Mutating a minibinder against a Lokiarchaeota DUF3795 protein

The target is a DUF3795 domain-containing protein from a Candidatus Lokiarchaeota archaeon.

Target sequence: MDLNQYKGLDLVTYCGLWCGACPSFHRGRCKGCRTTENKNPKKKKCGYGIRKCCKDRGIEYCGQCDAYPCSKINRLITSQKGRKEYDYRHNIPQNFQMIKKEGFEKWLQYQQEKWKCGQCGGHGVFYNLICWECKNPVEL

Starting binder: GLIRIIRIILRRNRGILFDIIIELFEFEGDDADDDEEENSPKGRRRRRRINLLFELQRAIQEGDPEAVIKYFIKYIIARIAALN

All structures and binding outcomes here are computer predictions, not measurements.

1. Will F18→Q and E23→K let the binder engage the target more strongly? Result: Yes, predicted binding is stronger, and both mutations are kept. In the binder's first helix, Q18 rests against target K135 as F18 did, while K23 gives up salt bridges to target R27 and R29. Binder E55 gains one to target R83, but the contacts do not readily explain the improvement.

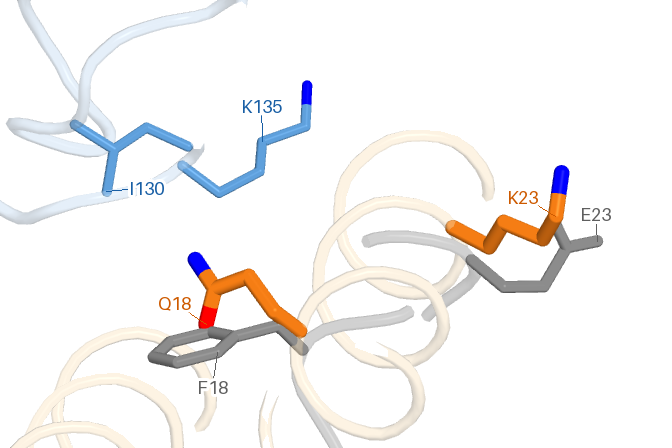
F18→Q and E23→K with target I130 and K135, the old binder overlaid on the new pose; old side chains are gray, new ones orange and target residues blue. Throughout, dashed lines are the polar contacts of just the one model drawn; the discussion ignores those that don't recur across predictions.

2. Do D30→E and F54→W raise, lower or preserve binding? Result: They lower predicted binding sharply and are dropped. E30 keeps the salt bridge to target R27 and reaches Y127, but loses S24 and R29. In the second helix, F54 lay against target E85, Y86 and Y127; W54 loses Y86, perhaps because its larger ring fits poorly.

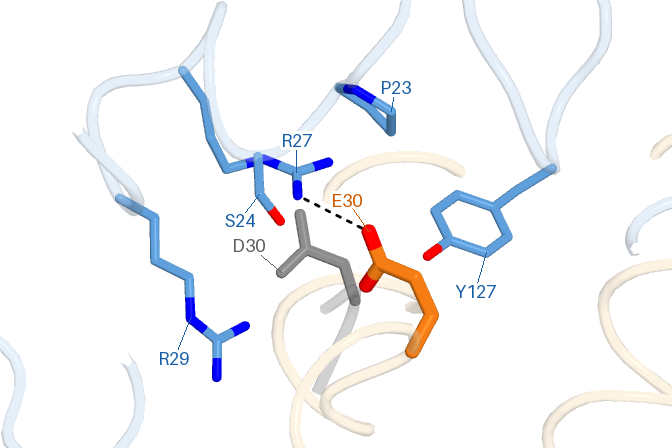
D30→E with target P23, S24, R27, R29 and Y127.

3. Are N51→D and F54→L favourable for binding? Result: No, they are predicted to be very unfavourable, and neither is kept. D51 turns a packing contact with target R83 into a salt bridge, while binder E55 loses its own. L54 touches E85 but neither target tyrosine, suggesting that phenylalanine's flat ring suits this patch.

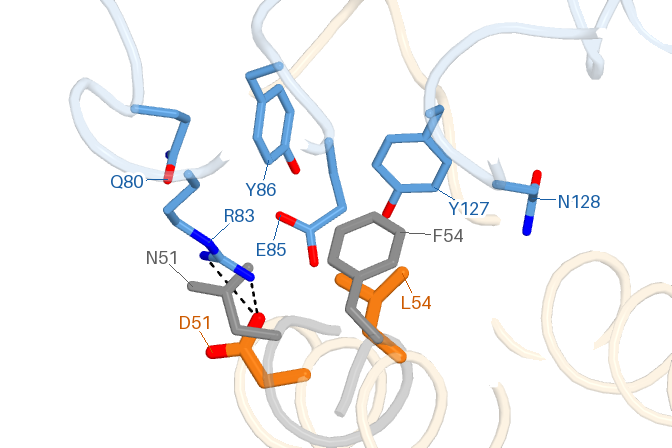
N51→D and F54→L with target Q80, R83, E85, Y86 and Y127.

4. Is complex formation favoured or disfavoured by D30→E and D31→E? Result: Neither; the prediction hardly moves, and the aspartates stay. E30 again loses its bonds to target S24 and R29, but the longer E31 now reaches both. This hints that W54 was the main cost in round 2, although E31 may be compensating here.

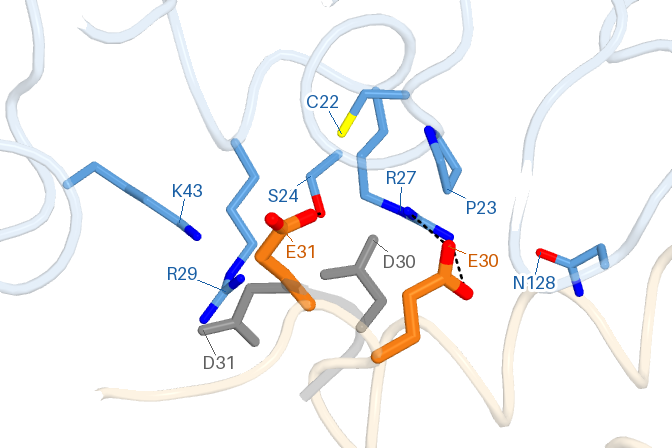
D30→E and D31→E with target P23, S24, R27, R29 and K43.

5. Is the variant with D33→S and E37→P worse at binding than the best design so far? Result: No, it is predicted to be equivalent and is set aside. Neither loop position had a steady contact. S33 now hydrogen-bonds to target S24 and K43, and P37 meets Y48 and R75. Binder D30 loses bonds to target S24 and R29, possibly cancelling the gains.

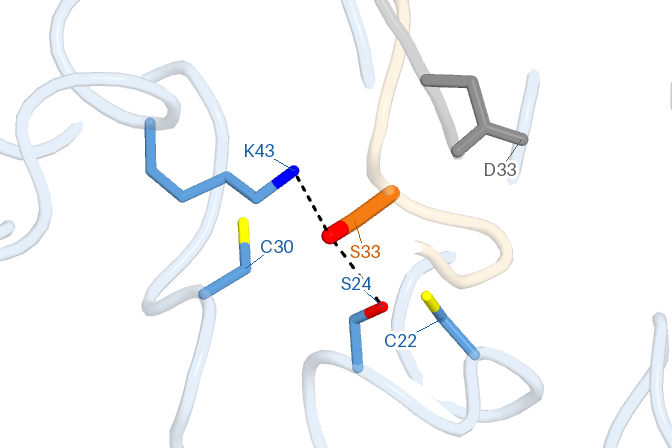
D33→S with target S24 and K43, the old binder overlaid on the new pose.

6. Will G29→H and D34→E strengthen the binder's hold? Result: Yes, the modelled hold is far stronger, and both are carried forward. Where glycine barely reached the target, H29 packs against Y86 and Y127 and hydrogen-bonds to Y86 and R89, as suits a polar aromatic ring. In the loop, D34 had no steady partner; E34 lies against target G47 and Y48, and its backbone bonds to R75. The pose also shifts, so neither mutation can take sole credit.

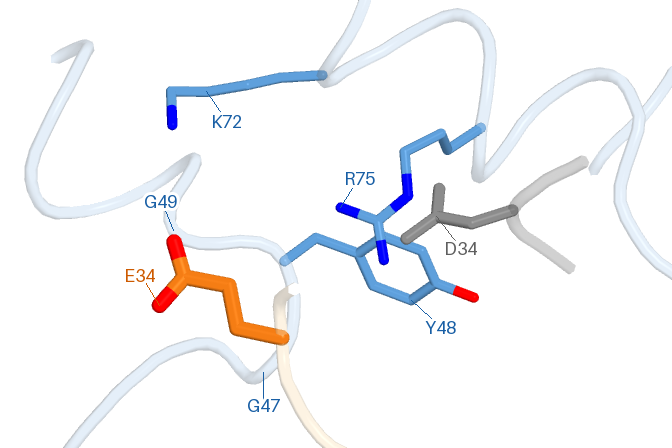
D34→E with target G47, Y48 and R75, the old binder overlaid on the new pose.

7. Do F25→Y and E26→R raise, lower or preserve binding? Result: They greatly lower predicted binding and are discarded. F25 leaned on target Y127, while E26 hydrogen-bonded to S24 and formed salt bridges with R27 and R29. The variant cannot be placed reliably, so its contacts are unknown. Repulsion between R26 and the two target arginines is a plausible cause.

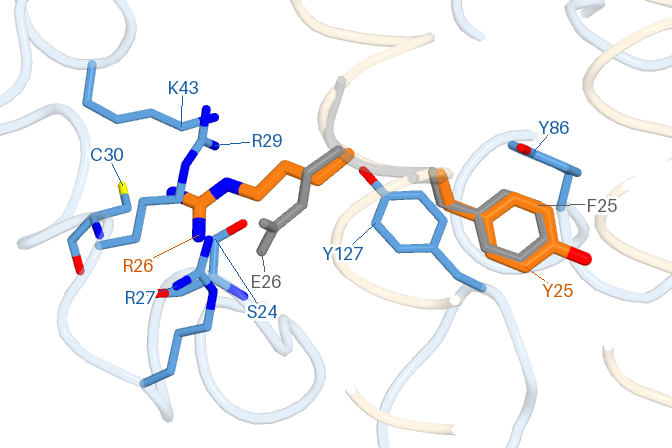
F25→Y and E26→R with target S24, R27, R29 and Y127, the variant overlaid on the earlier pose.

8. Are D35→E and E36→R favourable changes? Result: No, they are computed to be unfavourable and are dropped. D35 only grazed target R75; E35 bonds to it through the backbone, packs against Y48 and forms a salt bridge with K72. However, R36 loses the backbone bond E36 made to R75. A positive charge may be unwelcome beside this basic patch.

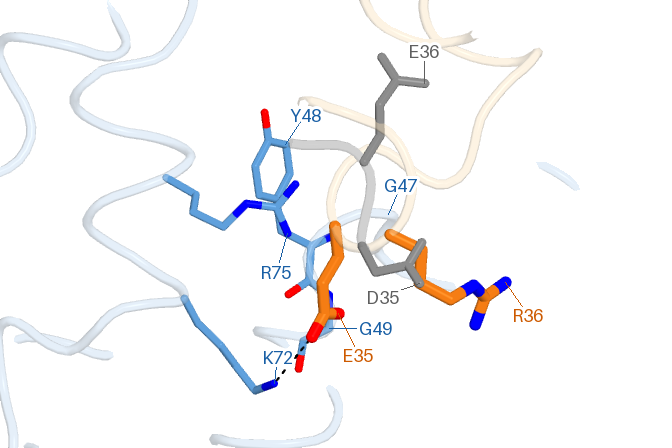
D35→E and E36→R with target Y48, K72 and R75.

9. Do E26→A and D35→N favour or disfavour the complex? Result: It is strongly disfavoured in the prediction, so neither stays. Alanine cannot make E26's bonds to target S24, R27 and R29, and N35 loses only a faint touch on R75. The missing carboxylate at binder position 26 is the likelier cause.

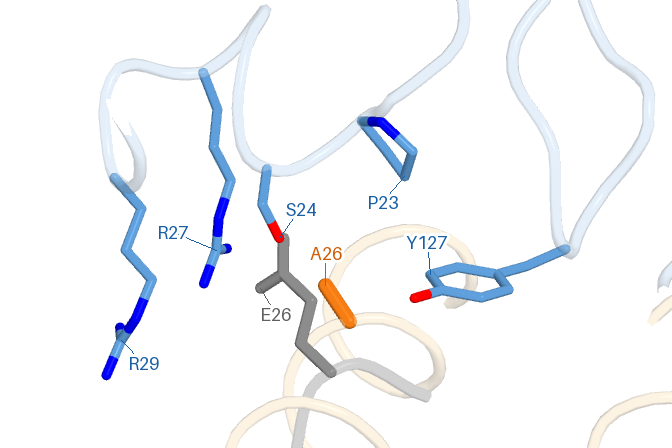
E26→A with target S24, R27 and R29.

10. Is the variant with F54→W and Q57→L a worse binder? Result: Yes, it is predicted to be much worse and is discarded. F54 packed against target R83, E85 and Y86, and Q57 hydrogen-bonded to N128. No dependable pose emerges for the variant. Tryptophan may again fit badly, and leucine's side chain cannot hydrogen-bond.

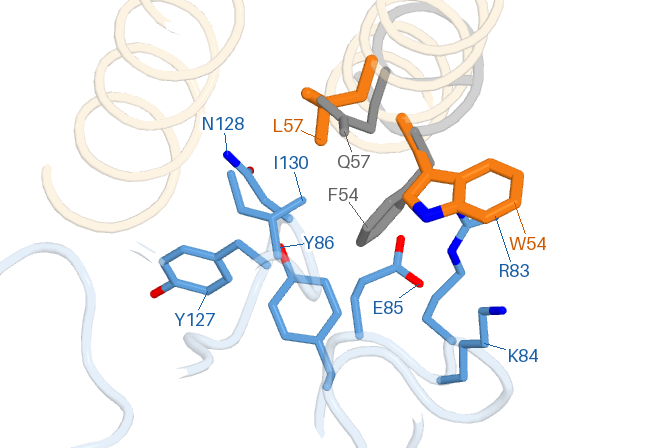
F54→W and Q57→L with target R83, E85, Y86 and N128.

11. Will Q18→F and Q57→N let the binder engage more strongly? Result: No, about as strongly in the prediction, so both glutamines stay. F18 loses a backbone bond to target N128 but packs against K135 as well as I130. N57 still hydrogen-bonds to target N128, suggesting that either amide serves there.

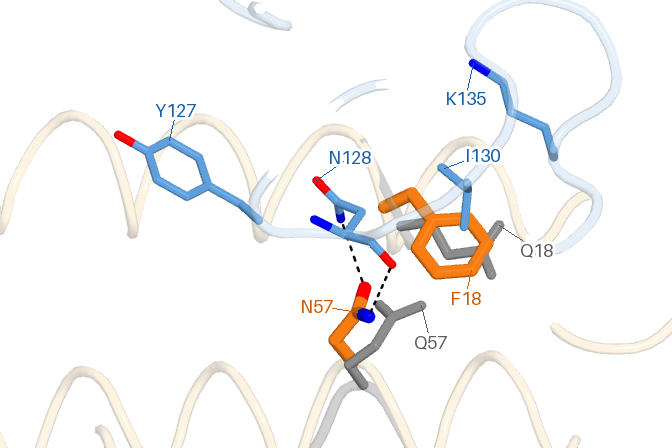
Q18→F and Q57→N with target N128, I130 and K135.

12. Do E26→G and Q57→V raise, lower or preserve binding? Result: They lower expected binding and are not kept. G26 loses both salt bridges and only brushes target S24. V57 touches target N128 without the hydrogen bond. Both losses could matter, though the contacts do not explain why the drop is milder than in round 9.

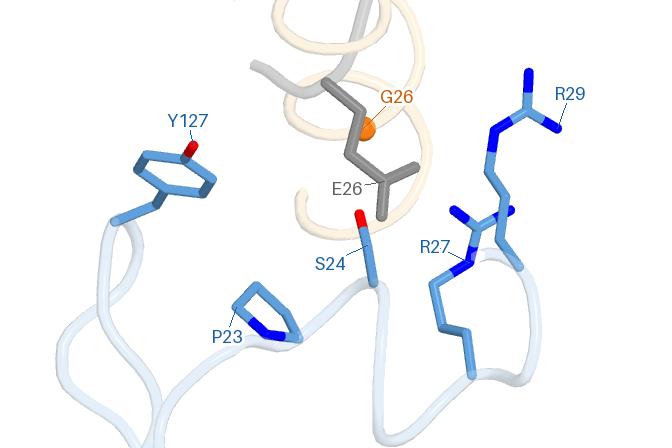
E26→G with target S24, R27 and R29.

13. Are R47→Y and I50→E favourable? Result: They are predicted to be neutral and are set aside. In the second helix, Y47 packs against target Q80, which R47 scarcely reached. E50 replaces isoleucine's packing on target Y86 with hydrogen bonds to Y86 and Q80. Binder H29 and E38 lose contacts, perhaps making this an even trade.

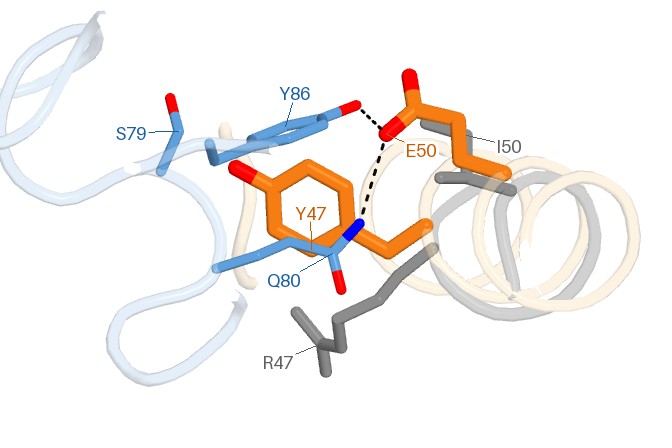
R47→Y and I50→E with target S79, Q80 and Y86.

14. Is complex formation favoured or disfavoured by D33→E and R47→K? Result: Neither, in the model, and the best design so far stands. Both mutations conserve charge at the edge of the interface. E33 loses a marginal contact with target R75, and K47 skims Q80 as arginine did.

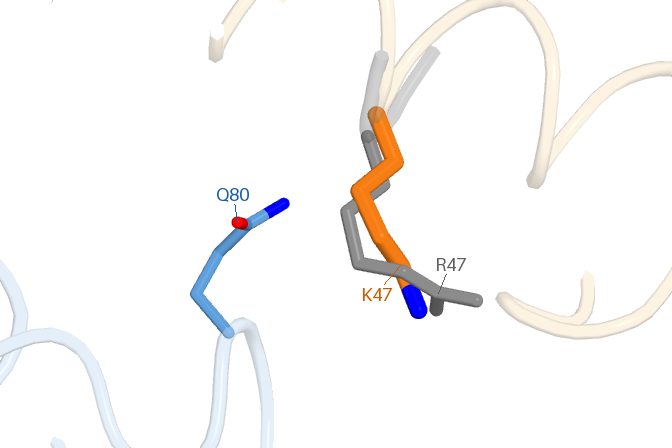
R47→K with target Q80.

15. Does the variant with F25→L and A32→E bind worse than the best design so far? Result: No, it is predicted to bind better, and both mutations are kept. L25 packs against target Y127 as F25 did, so a ring seems unnecessary here. A32 had no steady contact, whereas E32 packs against and hydrogen-bonds to target Y48. That added loop contact may explain the gain, but neither mutation is tested alone.

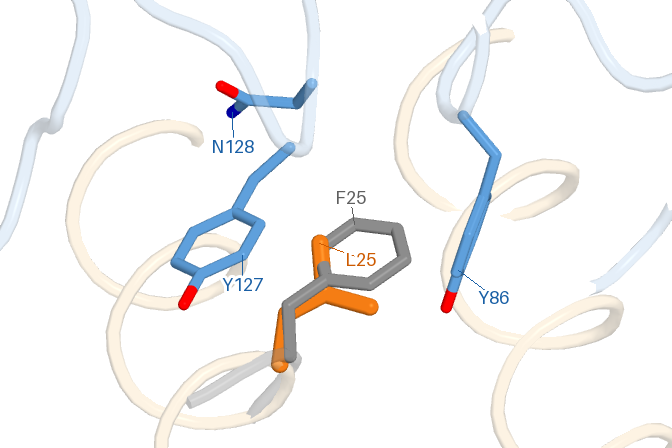
F25→L with target Y86, Y127 and N128.

16. Will I22→T and D30→E tighten the binder's hold? Result: No, the computed hold is about the same, and neither is kept. I22 packed against target P23, N128, I130 and W132. The smaller, polar T22 keeps P23 and hydrogen-bonds to N128, perhaps offsetting the lost packing. E30 retains the salt bridge to target R29 and moves from K42 to K43.

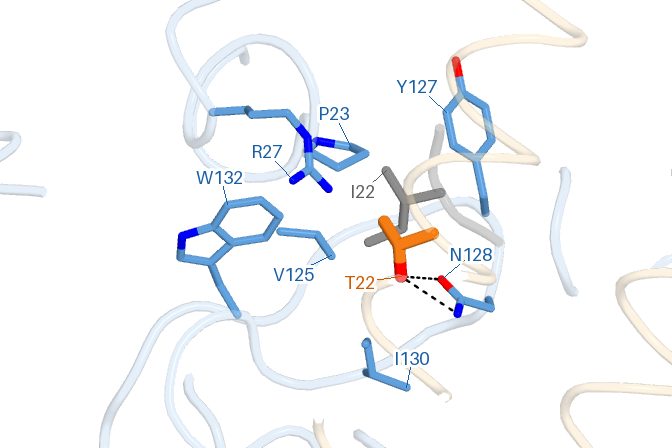
I22→T with target P23, N128, I130 and W132.

17. Do D30→E and D31→E raise, lower or preserve binding in the present design? Result: They preserve predicted binding, and the aspartates remain. E30 keeps target R29 and K42 and adds a salt bridge to K43, while E31 goes from no steady contact to grazing K42. The extra salt bridge brings no evident benefit.

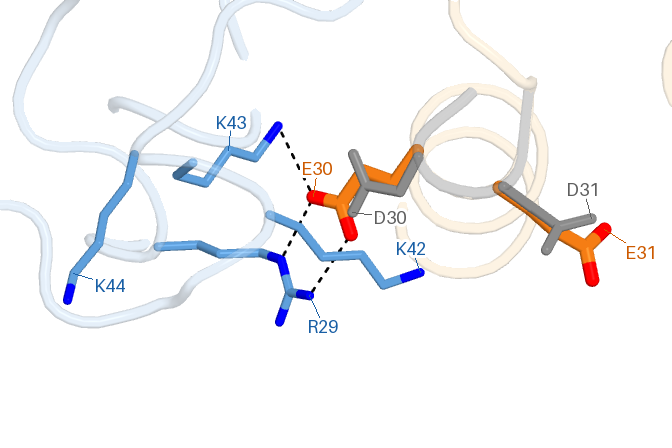
D30→E and D31→E with target R29, K42 and K43.

The best design overall comes from round 15 and carries F18→Q, E23→K, F25→L, G29→H, A32→E and D34→E. It is predicted to bind far better than the start, with a confidently modelled interface.

Final binder: GLIRIIRIILRRNRGILQDIIIKLLEFEHDDEDEDEEENSPKGRRRRRRINLLFELQRAIQEGDPEAVIKYFIKYIIARIAALN

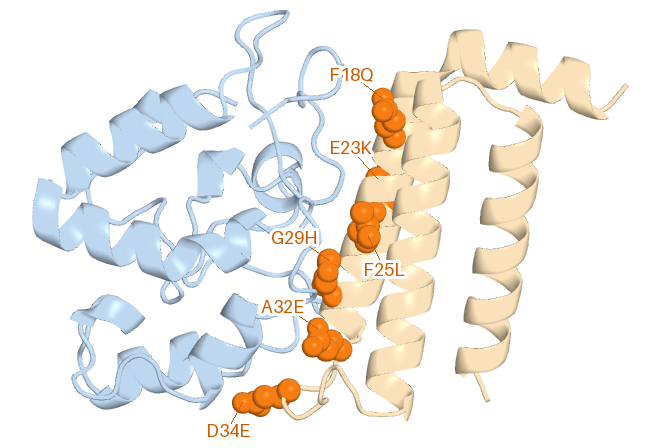
The final complex, with the target pale blue, the binder pale orange and side chains that differ from the start as orange spheres.

What does this target want from a binder? Since every round pairs two mutations, single-position preferences are inferences. In the binder's first helix, the predictions favour glutamate at 26, facing target S24, R27 and R29, and accept either acid at 30. They favour histidine at 29 against target Y86 and Y127, with a hydrophobic residue such as leucine at 25. In the binder's loop, they favour glutamates at 32, 34 and 36, along target Y48 and R75. In the second helix, they favour phenylalanine at 54 against target R83, E85 and Y86, and an amide at 57 for N128. Binder positions 18, 22, 33, 47 and 50 appear more tolerant.

The predictions argue against removing or reversing the charge at binder position 26, arginine at 36, tryptophan or leucine at 54, and nonpolar side chains at 57. Extra contacts alone often leave predicted binding unchanged, so weigh each new one against what is lost elsewhere.